# Tuning a helical minibinder against an MmcQ/YjbR protein

The target was a bacterial DNA-binding protein of the MmcQ/YjbR family. Its site comprised neighbouring helices and nearby loops, with a mix of nonpolar and acidic side chains.

Target sequence: MAKAKRHTPRKTKAKRGVNYARVQEIARELPGVEDSTSYGTPALKVRGTLLARLKEDGETLVLKTTFTDRELLLGAAPDVFYLTDHYLKYPWILVRLPQIDESFLRELMAEAWQLSAPASLVKEREKG

Starting binder, 63 residues: QWSKIGIKRLKKRFLLLLKYFKKKGGGDTSPAEVKKLEELFRKVLRRQFREDDKDKKKKKKKQ

Modelled complex:
């Protein structure tokens, strides 16, 4: 698994955005999440269920959501979120990683995990 | 009847989006942005309430 993992890159400008390496770090905090591939690009799965994938551009994350949350995010923050016809009937949203704040992404990732993880694993995490 | 969990989730989303607008607006959220956000959430809330009512009627018809 070839990850561009550098522990101290020059952090000069990108205070507002994240890259996929940071997405992976956030995802590792969630129980049962594994790195994988989907359609030839990096992906994240929980117990075999797709939670997120990186688009071919290397900067857009396809993230599991609900249709209601998607409507809110698209309506409020179109600079960050968008949708293509390909995903219209499926509960996914496209996230422009350079435009999203890390704490915002962290919240959305936790919810994507909750939507994708088996109920037993969700209940286990709620205990503690 | 709306669950307390559904209300908490909407509050979290509202606060997250306010934080997003605050960052884009240089430290504070304009009244116009707040109004647009409230209108968006009101629309979604009304739709969710109607869908809950339809689901209840569907279950009663099936029973």
């Amino acid at each position: 698994m070839a990850k561009a993992k550098r522990h101290t890159p020059r952090k000069t400008k990108a205070k507002r955005g994240v890259n996929y390496a940071r997405v992976q770090e956030i995802a590792r905090e969630l129980p049962g999440v594994e790195d994988s591939t989907s359609y030839g690009t990096p992906a994240l799965k929980v117990r075999g269920t797709l939670l997120a994938r990186l688009k071919e551009d290397g900067e857009t994350l396809v993230l599991k959501t609900t249709f209601t949350d998607r409507e809110l995010l698209l309506g409020a923050a179109p600079d960050v979120f968008y949708l293509t016809d390909h995903y219209l009937k499926y509960p996914w949203i496209l996230v422009r990683l350079p435009q999203i704040d890390e704490s915002f992404l962290r919240e959305l990732m936790a919810e994507a995990w909750q939507l994708s993880a088996p109920a037993s694993l969700v209940k286990e995490r709620e205990k503690g | 009847q709306w669950s307390k969990i559904g209300i908490k989730r909407l509050k979290k989303r509202f606060l997250l989006l306010l934080k997003y607008f605050k960052k884009k607006g240089g430290g504070d959220t304009s009244p116009a942005e707040v109004k647009k956000l409230e209108e968006l959430f009101r629309k979604v809330l009304r739709r969710q309430f109607r869908e809950d009512d339809k689901d209840k009627k569907k279950k009663k018809k099936k029973q």

Every structure and binding effect described here was computed, not measured. Each variant was built from and compared with the parent, the best design up to that point. Changes always refer to binder residues.

## The central contacts of both binder helices

L16→F in helix 1 was paired with R47→V in helix 2. L16 had rested on target F104 and E107, while R47 formed a salt bridge with target E71. The binder's predicted hold loosened. The variant could not be placed confidently on the target, so neither a bulkier ring nor a lost charge could be singled out.

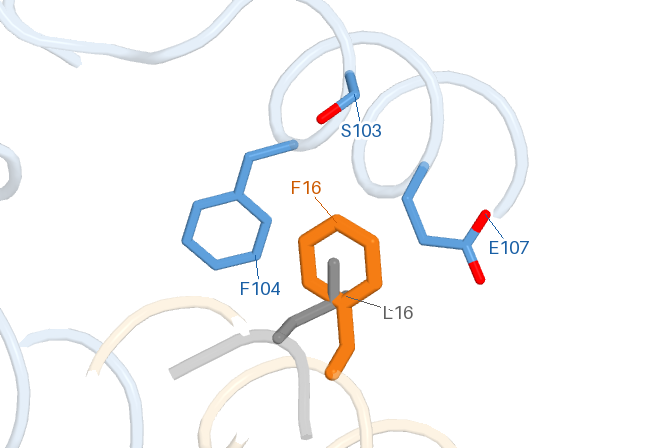
L16→F near target S103, F104 and E107, with the old side chain gray, the new one orange and target residues blue. Throughout, dashed lines are the polar contacts of just the one model drawn; the description keeps to bonds found in a majority of the models.

R13→I replaced a helix 1 arginine that had paired with target D69. The computed outcome was a gain, and this variant became the parent. I13 packed against target D69, L72 and L73, while binder R9, L10 and L17 picked up contacts. Covering the target's leucines was probably worth more than the salt bridge, which had to compete with water.

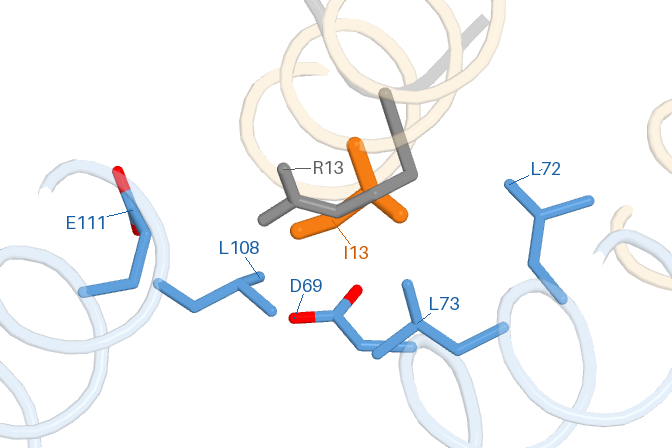
R13→I beside target D69, L72 and L73.

L17→K changed a helix 1 leucine nestled among target L72, L73, A76 and F104. Modelled binding suffered badly. No reliable bound arrangement emerged, plausibly because a charge is costly to bury in such nonpolar surroundings.

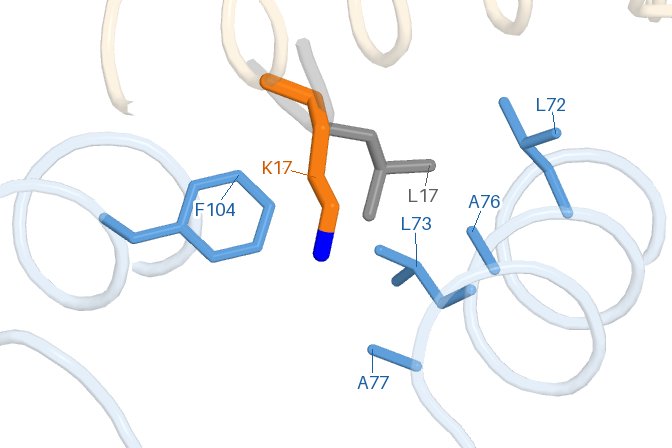
L17→K among target L72, L73, A76 and F104.

L17→I altered the same leucine, while R47→Y replaced the partner of target E71. Predicted affinity fell steeply. I17 kept target L72, L73 and A76 but missed F104, and Y47 only grazed target T68. Position 17 may need leucine's shape as well as its nonpolar character, though the missing salt bridge could also have contributed.

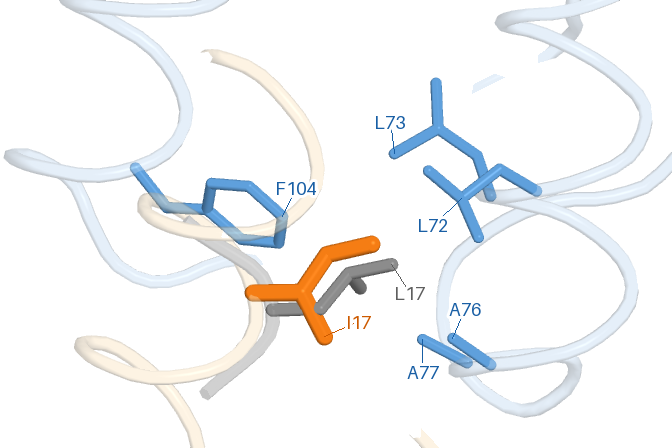
L17→I near target L72, L73, A76 and F104.

I13→K and L16→R put positive charges where isoleucine had covered target D69, L72 and L73, and leucine had met F104 and E107. The computed hold weakened sharply. Yet K13 formed salt bridges with target D69 and E111, and binder R16 with D101 and E107. These apparently could not repay the lost nonpolar packing, which included contacts from binder F41 and V44.

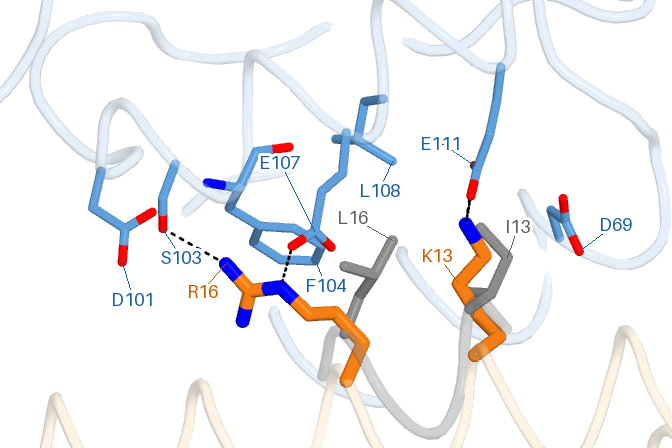
I13→K and L16→R facing target D69, D101, F104, E107 and E111.

## The flanks of the nonpolar patch

K36→Q and L37→F were combined in helix 2. K36 had no lasting target contact, and L37 merely brushed target L72 and A76. The predicted result was a large loss. Q36 stayed free and F37 packed on target A76, but binder R9 and V44 lost packing on D69 and T68, respectively. The larger ring may have shifted how the helices sat.

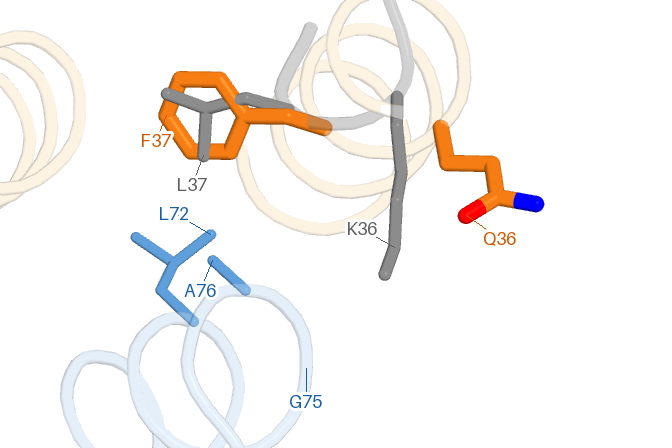
L37→F and K36→Q near target L72, G75 and A76.

K12→A shortened a helix 1 lysine that had paired with target E111. Computed binding suffered. Alanine made no stable contact, and since this change came alone, the salt bridge appeared to be useful.

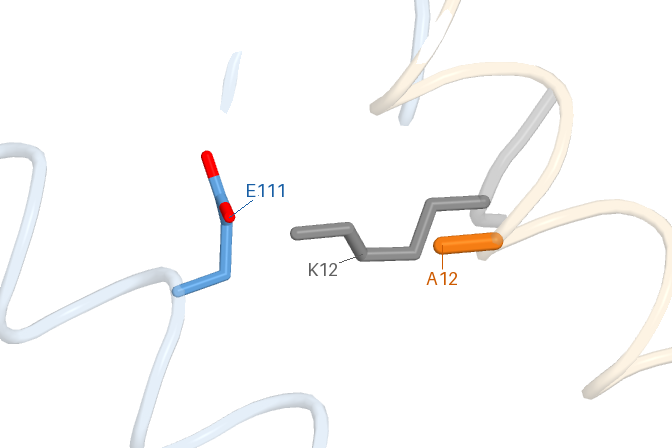
K12→A opposite target E111.

R9→M and L10→G came together in helix 1. R9 had lain against target D69 and paired with E111, while L10 covered target T68, D69 and L72. Predicted affinity dropped greatly. M9 scarcely reached D69, and G10 lost touch with the target. Lost charge, lost packing and glycine's tendency to weaken helices were all plausible causes.

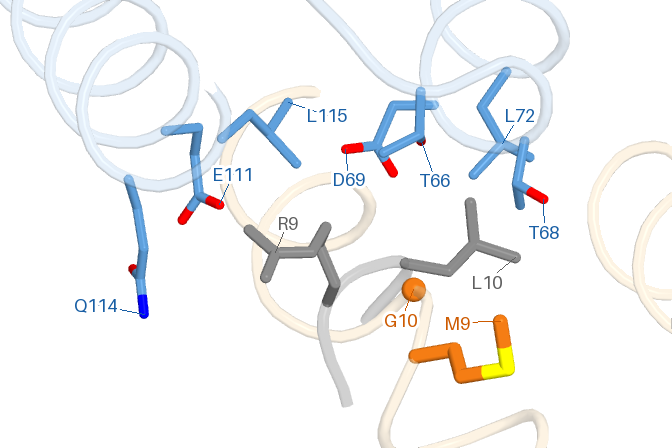
R9→M and L10→G near target T68, D69, L72 and E111.

Y20→F removed the hydroxyl from a helix 1 ring lying on target A77, V80 and F104, and L37→A trimmed the leucine skimming target L72 and A76. The modelled hold tightened, and both changes entered the parent. F20 kept target V80 and F104, A37 remained in light contact, and binder K36 gained a hydrogen bond to the backbone of target G75. A less polar ring or reduced bulk may have eased the fit, but neither was tested alone.

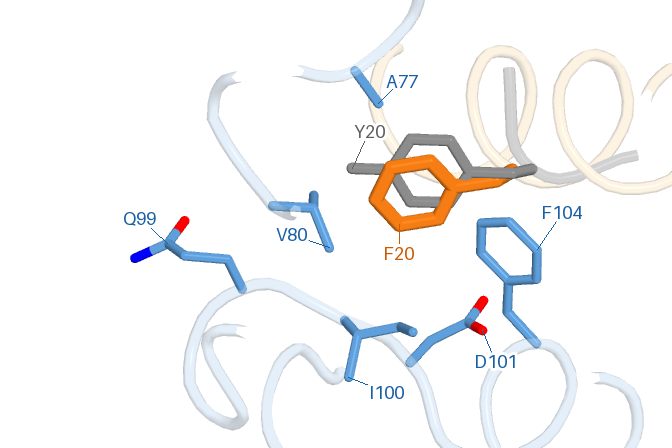
Y20→F beside target A77, V80 and F104.

## The rim and the outward-facing surface

W2→Y changed a helix 1 residue that just grazed target T68, and R47→K changed the partner of target E71. The computed outcome was roughly a wash, so the parent stayed. Y2 had no persistent contact, while K47 preserved the salt bridge, suggesting that either positive side chain could serve.

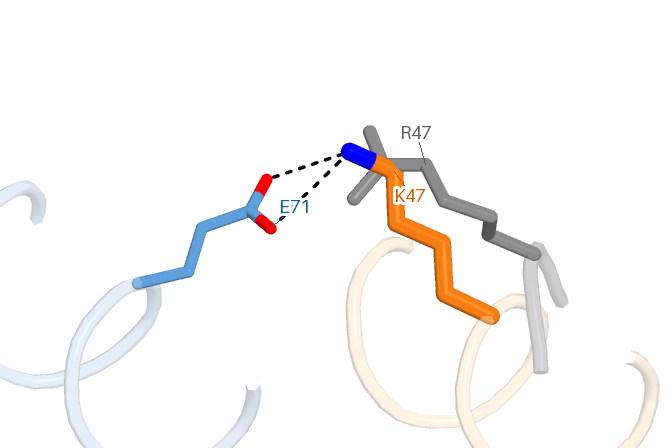
R47→K next to target E71.

L15→K in helix 1 and D28→E in the loop altered residues without regular target contacts. Predicted binding was essentially unaffected, and neither was kept. The new side chains also stayed clear of the target, which probably explained the tolerance.

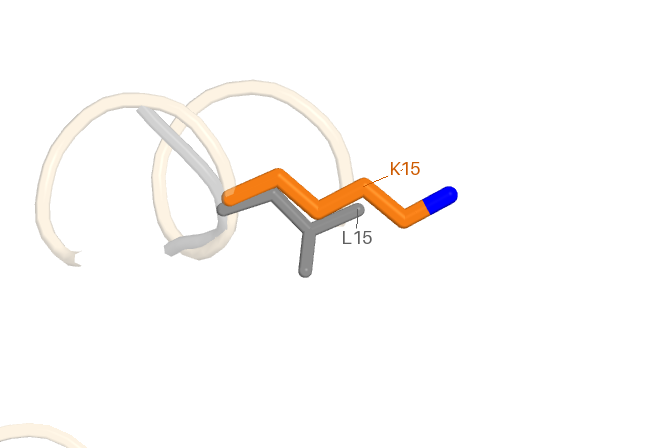
L15→K, with no target residue near enough to be drawn.

L10→K replaced the leucine on target T68 and L72, while K36→H replaced the lysine bonded to target G75. Expected affinity went far down. H36 kept the hydrogen bond, but K10 no longer covered L72, and binder R9 slipped off target D69. As with the earlier glycine, losing leucine at position 10 was a likely cause, though it was never isolated.

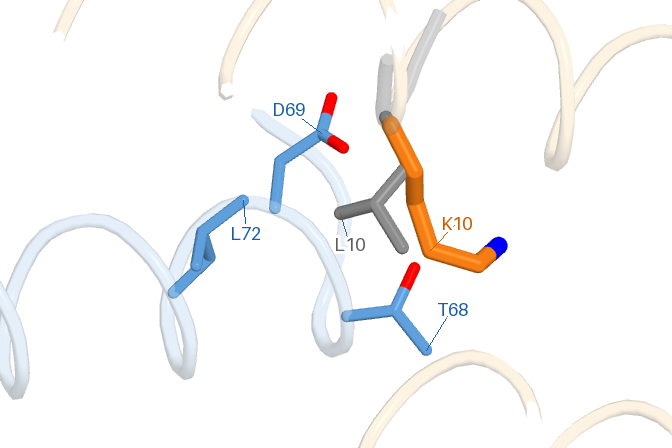
L10→K near target T68, D69 and L72.

K24→W changed a helix 1 lysine that had paired with target D79. The predicted hold was about the same, and the parent was retained. Tryptophan spread over target K15, R16, Q99, I100 and D101, and binder F20 reached I100. This broader packing perhaps only offset the lost salt bridge.

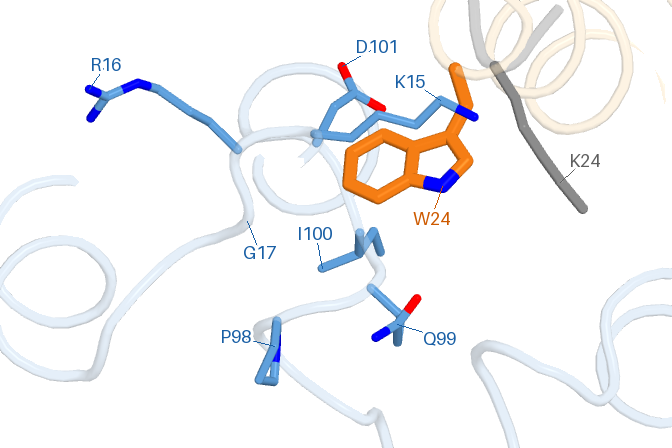
K24→W near target K15, R16, Q99, I100 and D101.

## Around target L72 and D101

F41→Y added a hydroxyl to the helix 2 ring resting on target L72. The modelled outcome was close to a draw, leaving the parent in place. Y41 still packed on L72, although binder K36 lost its hydrogen bond. There seemed to be room for the hydroxyl but no benefit from it.

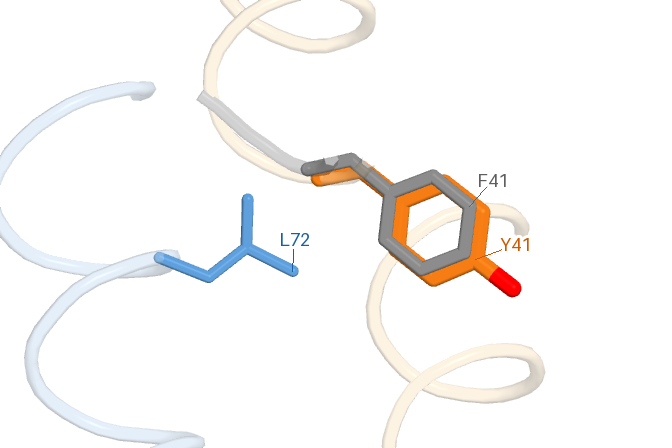
F41→Y against target L72.

L16→Y and F41→W enlarged the residues on target F104 and E107 and on target L72, respectively. Predicted binding suffered. Y16 also reached target S103, but W41 hardly met L72. Binder I13 lost L72 too, and K12 lost its salt bridge. The extra bulk may have displaced useful contacts, although either change could have been responsible.

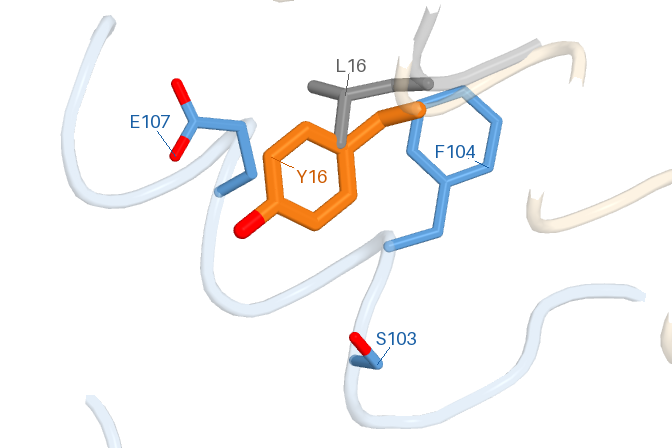
L16→Y beside target S103, F104 and E107.

I5→R and K23→R were made in helix 1. I5 had no consistent target contact, whereas K23 paired with target D101 and hydrogen-bonded to S103. Computed affinity went up, and both changes were kept. R5 remained free, R23 retained only the salt bridge, and binder F20 gained target I100. These contacts did not clearly explain the gain or assign it to either change.

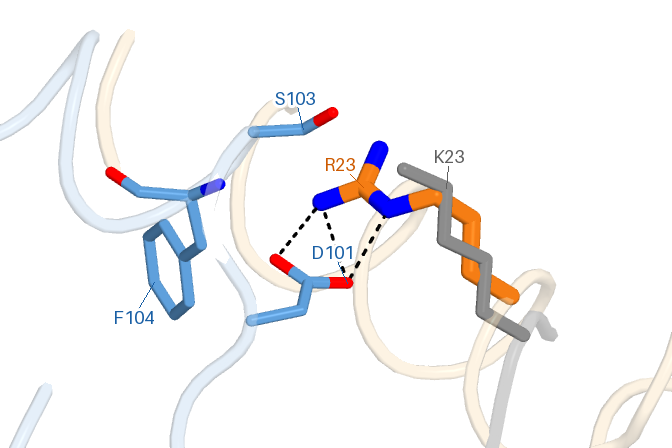
K23→R near target D101, S103 and F104.

## What the target wanted

The best design carried I5→R, R13→I, Y20→F, K23→R and L37→A. It was predicted to bind far better than the starting binder, with a confidently modelled interface.

Final binder: QWSKRGIKRLKKIFLLLLKFFKRKGGGDTSPAEVKKAEELFRKVLRRQFREDDKDKKKKKKKQ

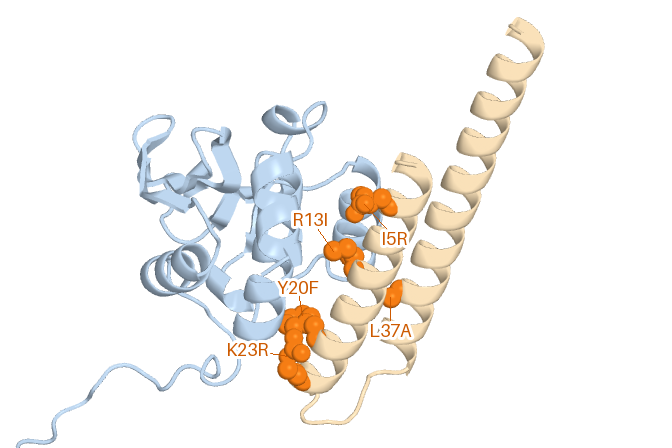
The final complex, with the target pale blue, the binder pale orange and the changed side chains as orange spheres.

The predictions favored a nonpolar stripe on helix 1, with leucines at 10, 16 and 17, isoleucine at 13 and phenylalanine at 20, covering target L72, L73, A76, V80 and F104. Binder F21, L40 and V44, never varied, extended this surface, along with phenylalanine or tyrosine at 41.

Around that core, they favored positive side chains facing acids: binder R9 and K12 at target E111, R23 at D101, and arginine or lysine at 47 for E71. Binder position 24 accepted lysine or tryptophan.

They disfavored charges within the stripe, even when new salt bridges formed, and the removal of binder K12. On the weaker evidence of paired changes, they also disfavored glycine at 10, isoleucine at 17, aromatic rings at 16 or 37, and tryptophan at 41.